The target is a uracil-DNA glycosylase-like domain-containing protein from Microbacteriaceae.

Target sequence, possibly a single domain: MPSKLARLEERHVAALNGLVRQLRTTGGSPRVVPWADPDSGGVDARVLVLFESPANLTVSAGASAFSSEDNENATSRSFAAARIEAGMTRRDYLRWNVVPWPLFDAAGVRRPPNADDLDEAQPALAAVIELMPGLSSIVTFGATALTAVMRYYTLHDHPVIVPVLAAPHPSPANGHRRGENHVRAVNALRRSLP

Starting nanobody (VHH), numbered sequentially along the chain: EVQLVESGGGLVQPGGSLRLSCAASGFTFRSHPSIGWVRRAPGKGEELVAYIYIGLNITDYADSVKGRFTISADISKNTAYLQMNSLRVEDTAVYYCAKARRPLSKEFDHWGQGTLVTVSS

Predicted structure:
Amino acid sequence: MPSKLARLEERHVAALNGLVRQLRTTGGSPRVVPWADPDSGGVDARVLVLFESPANLTVSAGASAFSSEDNENATSRSFAAARIEAGMTRRDYLRWNVVPWPLFDAAGVRRPPNADDLDEAQPALAAVIELMPGLSSIVTFGATALTAVMRYYTLHDHPVIVPVLAAPHPSPANGHRRGENHVRAVNALRRSLP
Amino acid sequence: EVQLVESGGGLVQPGGSLRLSCAASGFTFRSHPSIGWVRRAPGKGEELVAYIYIGLNITDYADSVKGRFTISADISKNTAYLQMNSLRVEDTAVYYCAKARRPLSKEFDHWGQGTLVTVSS
Repeated sequence: MPSKLARLEERHVAALNGLVRQLRTTGGSPRVVPWADPDSGGVDARVLVLFESPANLTVSAGASAFSSEDNENATSRSFAAARIEAGMTRRDYLRWNVVPWPLFDAAGVRRPPNADDLDEAQPALAAVIELMPGLSSIVTFGATALTAVMRYYTLHDHPVIVPVLAAPHPSPANGHRRGENHVRAVNALRRSLP
Repeated sequence: EVQLVESGGGLVQPGGSLRLSCAASGFTFRSHPSIGWVRRAPGKGEELVAYIYIGLNITDYADSVKGRFTISADISKNTAYLQMNSLRVEDTAVYYCAKARRPLSKEFDHWGQGTLVTVSS
């Protein structure tokens, strides 16, 4: 099987990865923006699955980073388990981060997005949505991803409005509700399917 | 309610330069619209000469103007620009500013009144 890097220009991801190339060079400085996963549905997907921003281990892959459930981190493992239980195939969805690049404070430590970051990233989210002609639903993981979608709906001129199902982020910070979080993730993914 | 007002057209000699402006009202560039410059020359159809998706500064140009024309936008002034350098007689046209309906789309839904550019000795 060809590596994911050899598959960046496959029909279902080529336009998304063209956008990724632009995002890597805009904003004043080069930045890590994960590629769209060629194992996903790409532009042919009916479901857009949104997370906040790239995880640290994903960022450490640099130019080879992918927005993929195949990444070795807890969020990806938890999502994959919920997706499989929900009966969602890899081709049913596209994974995207509402802020597609990592954010750092003045000390170089990762920080969450603020409103200005969401404003800067909104044109990228709008572009991804426009690249998905069959989009029928959005699933958000975590409050920031939901907020980004709601901002897109209320700030963008002509938003593509589809059902939105929100689930909690499966990070260790939500560990005290792990059972409920899993049930909500499975149900959100299952109910997003046509 | 959406309005686009072009200015900066006029008579210029071959090899000269002009800068066209497109002042927008009824919407804000902070919503990251796409803006195009379309020209109509006598006896010819419409030609999209320059395009910008403002939020990501993604631009595109017709082959006929590539390297000579530059589209830009100033979000704070709600204004788009077309810098036209090394002008040729065949650049003579009415130039229209247009707003696209959706991101990355070249289907324009609002148009300005146009500004005439004449390139002549």

All structures, and all judgments of whether a change strengthens, weakens or maintains binding, are computed rather than measured.

The first design, G55M, is predicted to destabilize the complex relative to the starting nanobody, which serves as the template until a design betters it. The binder's Gly55, in CDR2, only grazes the target's Pro123, and with methionine there the nanobody cannot be placed reliably. Glycine needs little room and allows unusual backbone angles, and the loop may depend on either property.

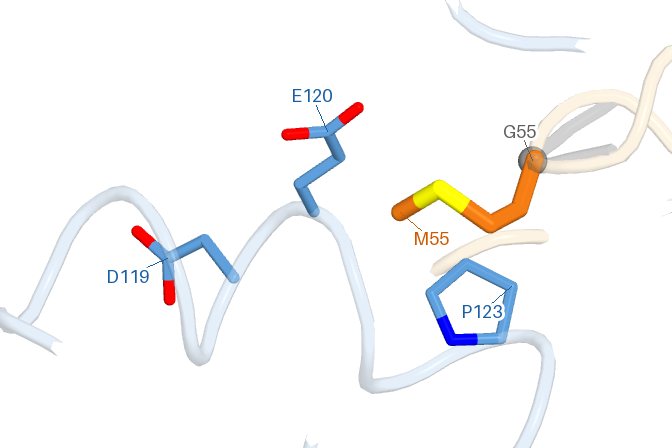
G55M laid onto the template's pose, with the old side chain in gray, the new one in orange, and target residues Asp119, Glu120 and Pro123 in blue. In every panel, a dashed line is a polar contact in that particular model; only those that persist from model to model count as bonds in the text.

H32A+R102K+D109S is also predicted to destabilize the complex. In the template, His32 of CDR1 rests on the target's Pro123, while in CDR3 Arg102 lies against the target's Glu130 and forms a salt bridge with it, and Asp109 brushes the target's His158. The new contacts are uncertain. Alanine gives up a ring and lysine keeps the charge with less reach, but no single change can be blamed.

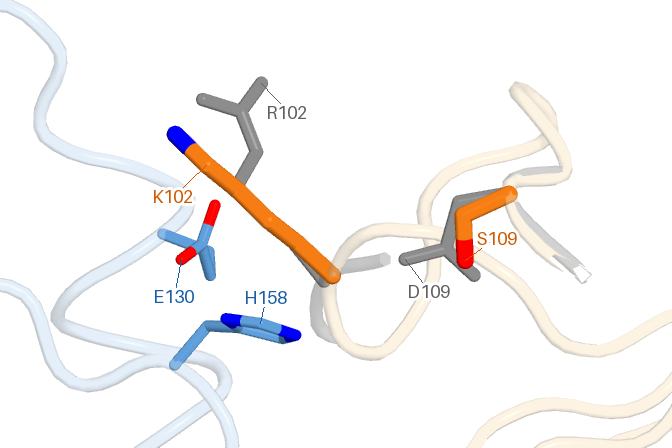
R102K and D109S superimposed on the template's pose, near target residues Glu130 and His158.

For H32L+L56M+R101L, the prediction is a less stable complex. The binder's His32 and its CDR2 residue Leu56 both contact the target's Pro123, with Leu56 also reaching the target's Leu23, while Arg101 of CDR3 skims the target's His158. All the replacements are hydrophobic, yet no dependable binding mode emerges, and their effects cannot be separated.

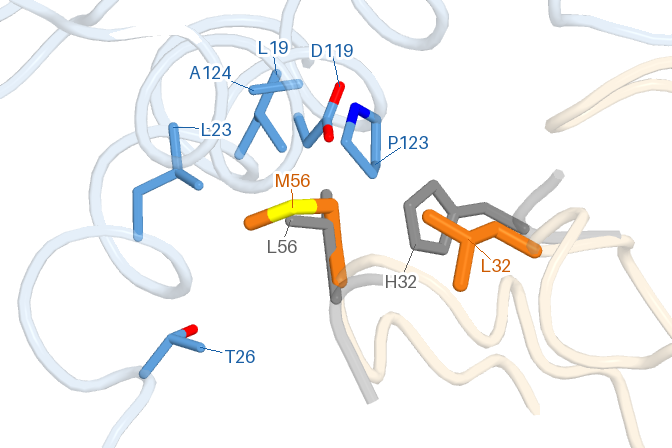
L56M and H32L with target residues Leu19, Leu23, Thr26, Asp119, Pro123 and Ala124.

P103R, in CDR3, is predicted to destabilize the complex. The binder's Pro103 sits against the target's Glu130 and His156. Arginine could in principle pair with that glutamate, but the model settles on no clear arrangement. A nearby opposite charge may be insufficient reason to replace a compact, nonpolar residue.

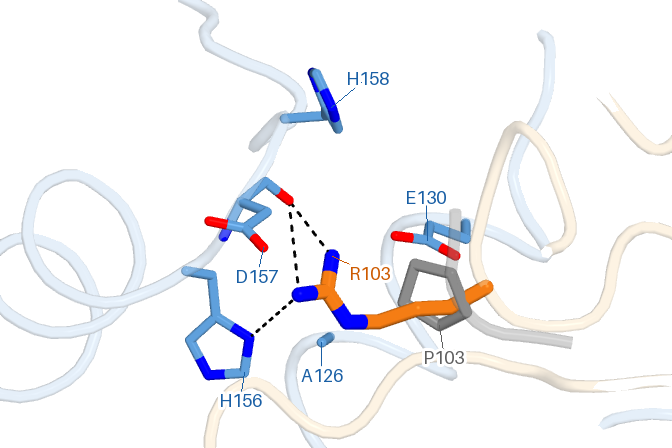
P103R beside target residues Ala126, Glu130, His156, Asp157 and His158.

Enlarging an aromatic ring in CDR2 with Y53W lowers the predicted stability of the complex. The binder's Tyr53 lies on the target's Pro123 and hydrogen bonds to its backbone, whereas the tryptophan design has no trustworthy placement. The indole is bulkier and holds its donor elsewhere, so it may be unable to combine packing and bonding in the same way.

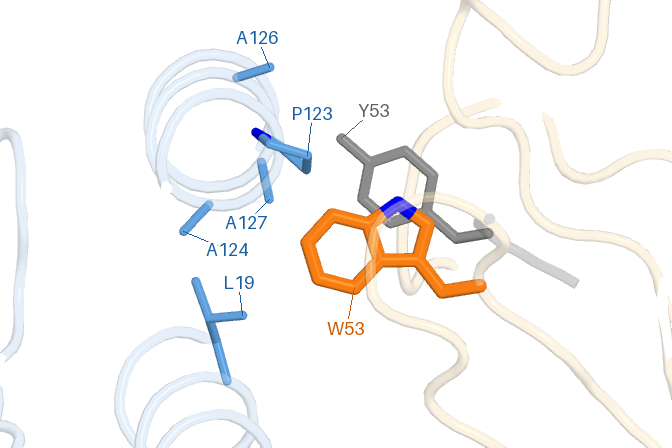
Y53W among target residues Leu19, Pro123, Ala124, Ala126 and Ala127.

G55L is predicted to destabilize the complex. Glycine's marginal contact with the target's Pro123 gives way to an unresolved interface. Branched leucine fares like flexible methionine, which suggests that this CDR2 position offers no hydrophobic pocket to fill.

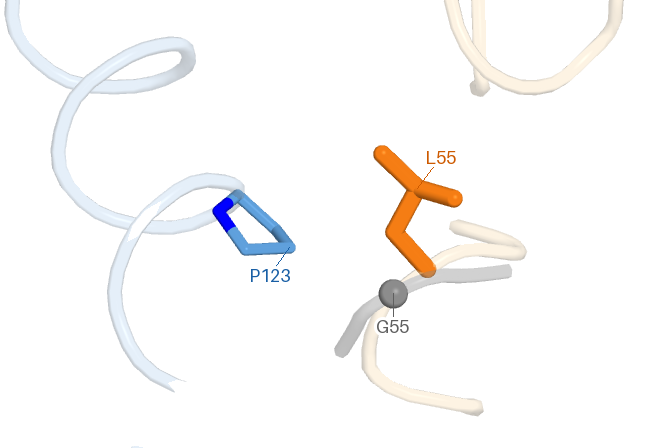
G55L next to the target's Pro123.

With Y53R, the complex is again predicted to lose stability. Arginine can donate hydrogen bonds, as the binder's tyrosine does to the backbone of the target's Pro123, but it has no aromatic ring to lay against the proline. Its own contacts cannot be established. Taken with tryptophan, this points to a need for tyrosine's particular shape.

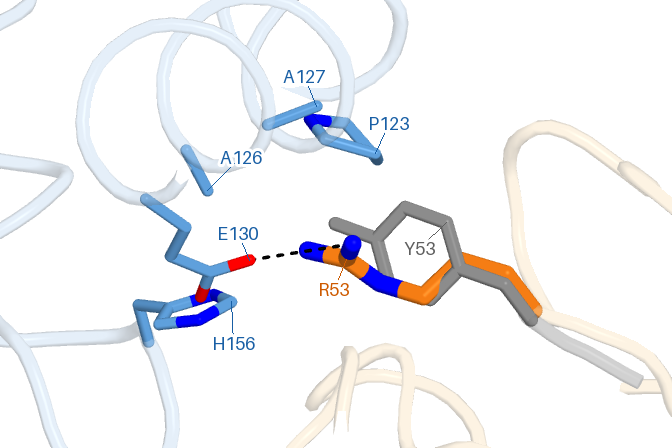
Y53R with target residues Pro123, Ala126, Ala127, Glu130 and His156.

The combination G55H+R101L+P103K is predicted to be destabilizing. In the template, Gly55 and Arg101 only lightly meet the target's Pro123 and His158, respectively, while the binder's Pro103 presses on the target's Glu130 and His156. No convincing pose is found for the new design. It repeats the loss of glycine and the positive charge at 103, each unfavorable before, though their shares here are unknown.

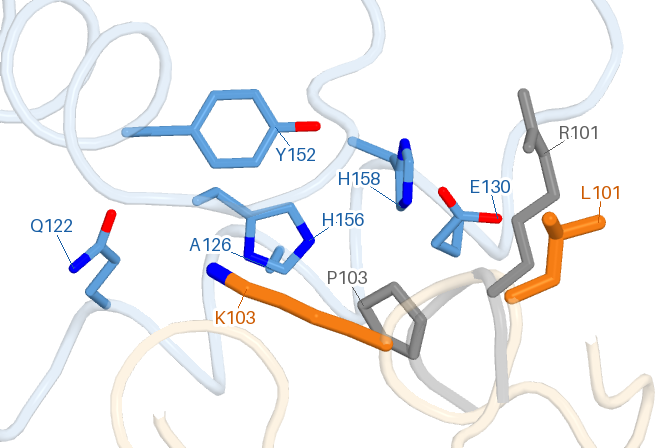
P103K and R101L overlaid on the template's pose, with target residues Gln122, Ala126, Glu130, Tyr152, His156 and His158.

G55S adds a small polar side chain and is predicted to destabilize the complex. Where glycine just reaches the target's Pro123, serine leaves the binding geometry in doubt. Since so small a residue is also disfavored, the explanation may be a backbone conformation that suits glycine, or a space too tight for any side chain.

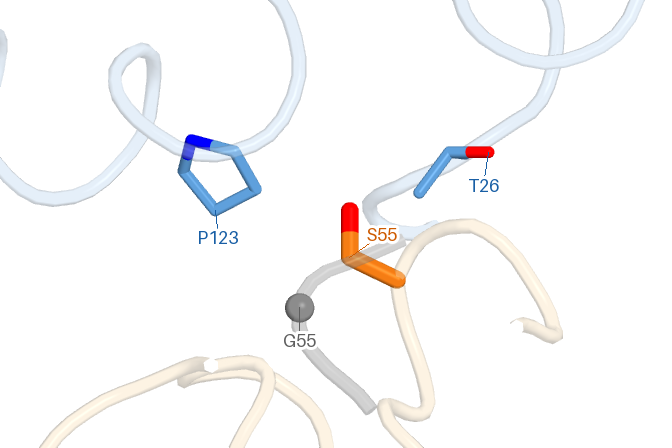
G55S near target residues Thr26 and Pro123.

Changing CDR3 through R101T+R102L+L104W gives a complex predicted to be less stable. The template's Arg101 is at the fringe of the target's His158, its Arg102 pairs with the target's Glu130, and its Leu104 contacts the target's Ala127. Leucine at 102 cannot keep the salt bridge, but without a reliable structure that cost cannot be separated from those of the other changes.

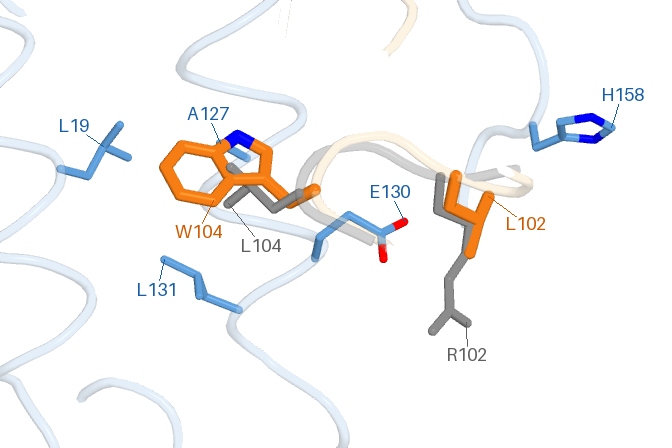
L104W and R102L laid onto the template's pose, with target residues Leu19, Ala127, Glu130, Leu131 and His158.

Y53A+I58T+P103N is predicted to destabilize the complex. It removes the ring and hydroxyl that engage the target's Pro123. It also puts polar residues where the binder's Ile58, in CDR2, meets the target's Gln22 and where its Pro103 meets the target's Glu130 and His156. The resulting interface is undefined, plausibly because so much nonpolar surface goes at once.

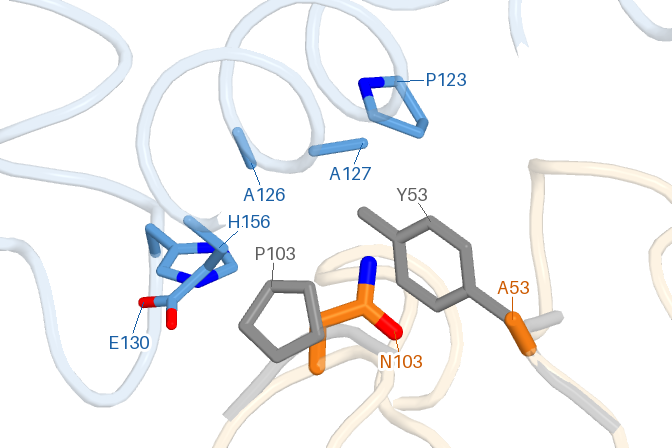
P103N and Y53A superimposed on the template's pose, with target residues Pro123, Ala126, Ala127, Glu130 and His156.

Destabilization is also the prediction for Y53F+I58A+R101G. Phenylalanine lacks the hydroxyl that bonds to the backbone of the target's Pro123, alanine offers less surface to the target's Gln22, and glycine removes the side chain near the target's His158. The nanobody's position becomes uncertain. This fits a role for the hydroxyl, although the accompanying changes prevent a clean test.

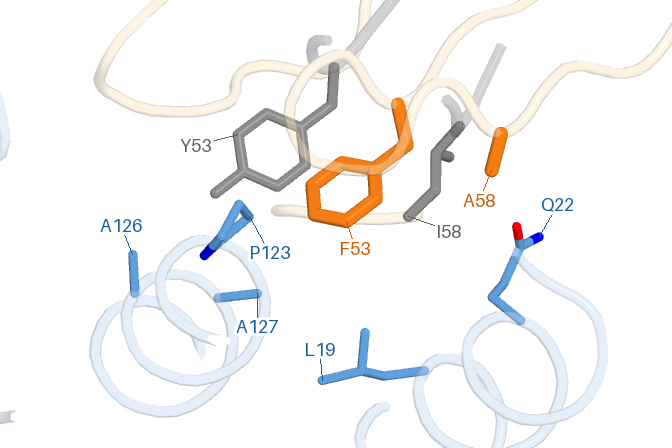
Y53F and I58A with target residues Leu19, Gln22, Pro123, Ala126 and Ala127.

On its own, R102H is predicted to destabilize the complex. The binder's arginine both leans on the target's Glu130 and pairs with its charge, while no contacts can be assigned with confidence to histidine. Being shorter and mostly uncharged at neutral pH, histidine is probably a poorer partner for the glutamate.

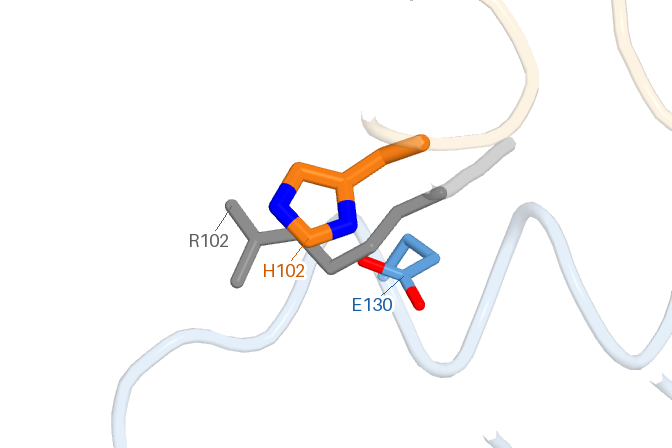
R102H beside the target's Glu130.

P103I is predicted to stabilize the complex greatly, and this design becomes the template. Isoleucine keeps proline's contacts with the target's Glu130 and His156 and extends to the target's Ala126. Next door, the binder's Arg102 stops packing against Glu130 but retains the salt bridge and gains a hydrogen bond to the backbone of the target's His158. A branched nonpolar side chain seems to suit this patch in a way that arginine does not, and releasing proline's backbone constraint may help the loop adjust.

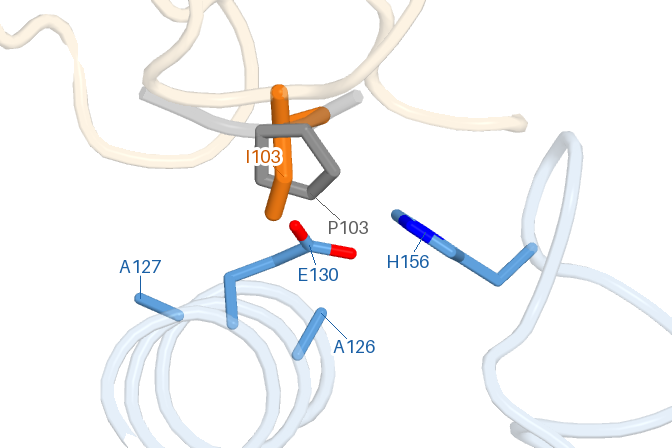
P103I among target residues Ala126, Ala127, Glu130 and His156.

Against this new template, I103P+L104Y+S105L brings a large predicted stabilization, and all three changes are carried forward. The restored proline contacts only the target's His156. Tyr104 keeps the contacts that leucine had in the template, with the target's Ala127 and Leu131, and reaches further to the target's Leu19 and Gln22, hydrogen bonding to the glutamine. Leu105 lies against the target's Glu130, where serine made no lasting contact, and the backbones of binder residues 104 and 105 both hydrogen bond to that glutamate.

Elsewhere, the binder's Arg101 settles against the target's His158, while its Arg102 loses both the salt bridge and the bond to the His158 backbone. The gain probably comes from tyrosine spanning two helical stretches of the target together with the new backbone grip on Glu130, although this design alone cannot apportion the credit.

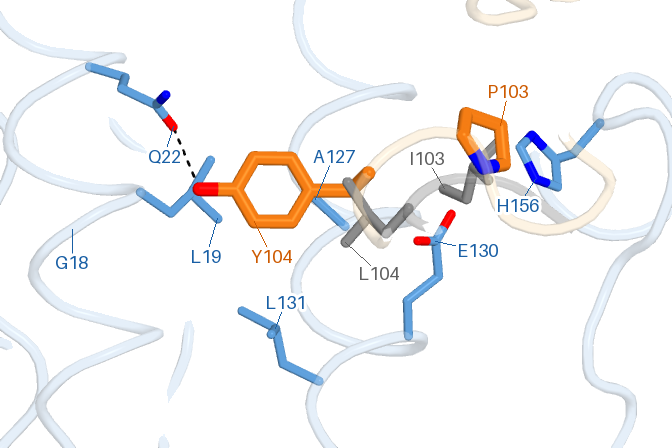
L104Y and I103P with target residues Gly18, Leu19, Gln22, Ala127, Glu130, Leu131 and His156.

Y104F is predicted to destabilize the complex severely. The template's tyrosine lies across the target's Leu19, Gln22, Ala127 and Leu131. Phenylalanine differs only by the missing hydroxyl, yet the nanobody no longer docks in a credible way. The hydroxyl therefore appears important, most likely through its hydrogen bond to Gln22.

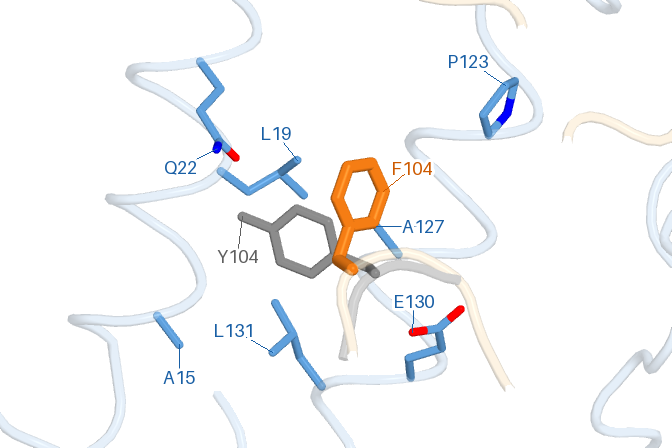
Y104F overlaid on the template's pose, with target residues Ala15, Leu19, Gln22, Pro123, Ala127, Glu130 and Leu131.

Restoring the starting residue with Y104L causes a large drop in predicted stability. Leucine has neither tyrosine's reach toward the target's Leu19 nor a side chain able to hydrogen bond to the target's Gln22, and its contacts here remain unresolved. This design differs from the starting nanobody only by S105L, so the binder's Leu105 apparently cannot sustain the gain without Tyr104.

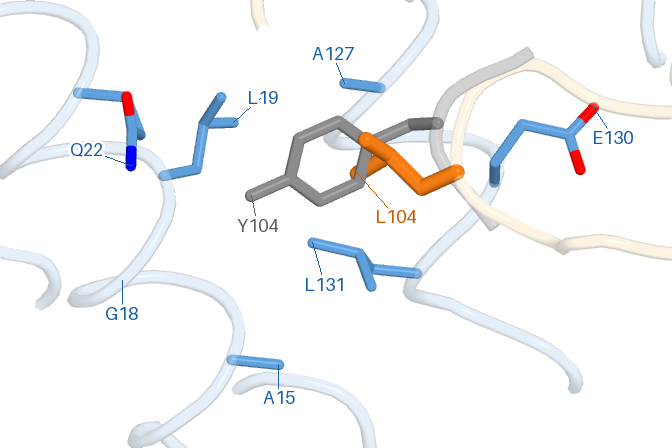
Y104L with target residues Ala15, Gly18, Leu19, Gln22, Ala127, Glu130 and Leu131.

In CDR2, L56F is predicted to destabilize the complex strongly, so the template stays. The binder's Leu56 nestles against the target's Leu23, Pro123 and Ala124. Phenylalanine keeps all of these and adds the target's Leu19, so the contacts do not explain the result. The rigid ring may crowd the site, and touching more of the target need not mean fitting it better.

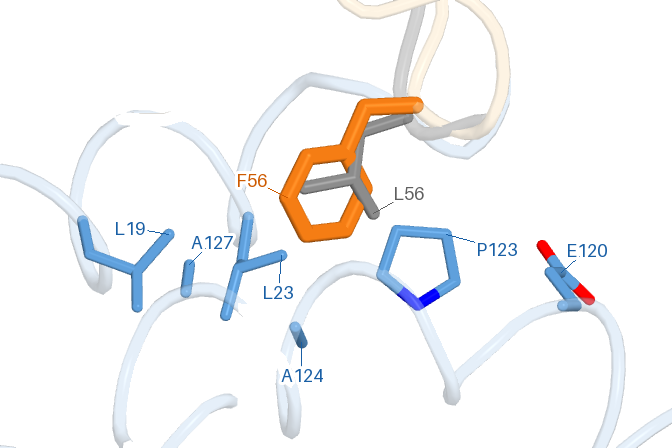
L56F among target residues Leu19, Leu23, Glu120, Pro123, Ala124 and Ala127.

The best design overall is the one made by I103P+L104Y+S105L. Because position 103 returns to proline, it differs from the start only by L104Y+S105L. Its interface is modelled with confidence, and its complex is predicted to be far more stable than the starting one.

Final sequence: EVQLVESGGGLVQPGGSLRLSCAASGFTFRSHPSIGWVRRAPGKGEELVAYIYIGLNITDYADSVKGRFTISADISKNTAYLQMNSLRVEDTAVYYCAKARRPYLKEFDHWGQGTLVTVSS

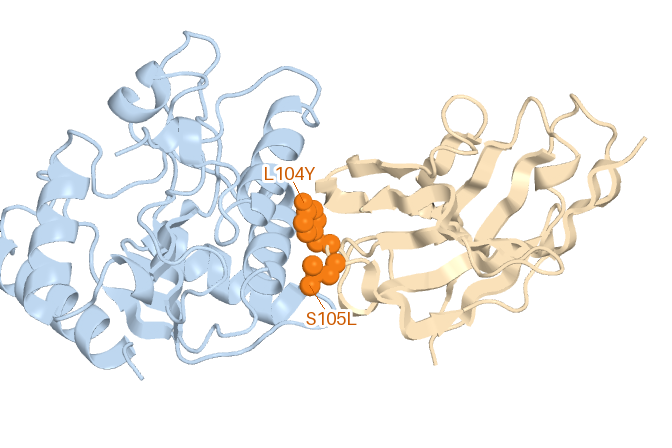
The whole final complex, with the target in pale blue, the binder in pale orange and the side chains changed by L104Y+S105L as orange spheres.

The predictions favor a binder whose CDR3 places tyrosine at 104, with the ring across the target's Leu19, Ala127 and Leu131 and the hydroxyl at the target's Gln22. Leucine at 105 accompanies it, and the backbone of both residues engages the target's Glu130. Position 103 suits a nonpolar residue against the target's His156: isoleucine is much better than proline in the starting loop, but is untested beside Tyr104. Basic binder residues complete this side, with Lys99 forming a salt bridge to the target's Asp157, Arg101 packing and hydrogen bonding at the target's His158, and Arg102 resting on the target's Glu130.

Around the target's Pro123, the predictions favor keeping the binder's tyrosine at 53, glycine at 55 and leucine at 56. The binder's His32 and Ile58 add packing, though neither is tested alone. The changes to avoid are a side chain at 55, tryptophan or arginine at 53, histidine at 102, a positive charge at 103 and, above all, phenylalanine at 56 or the loss of tyrosine's hydroxyl at 104.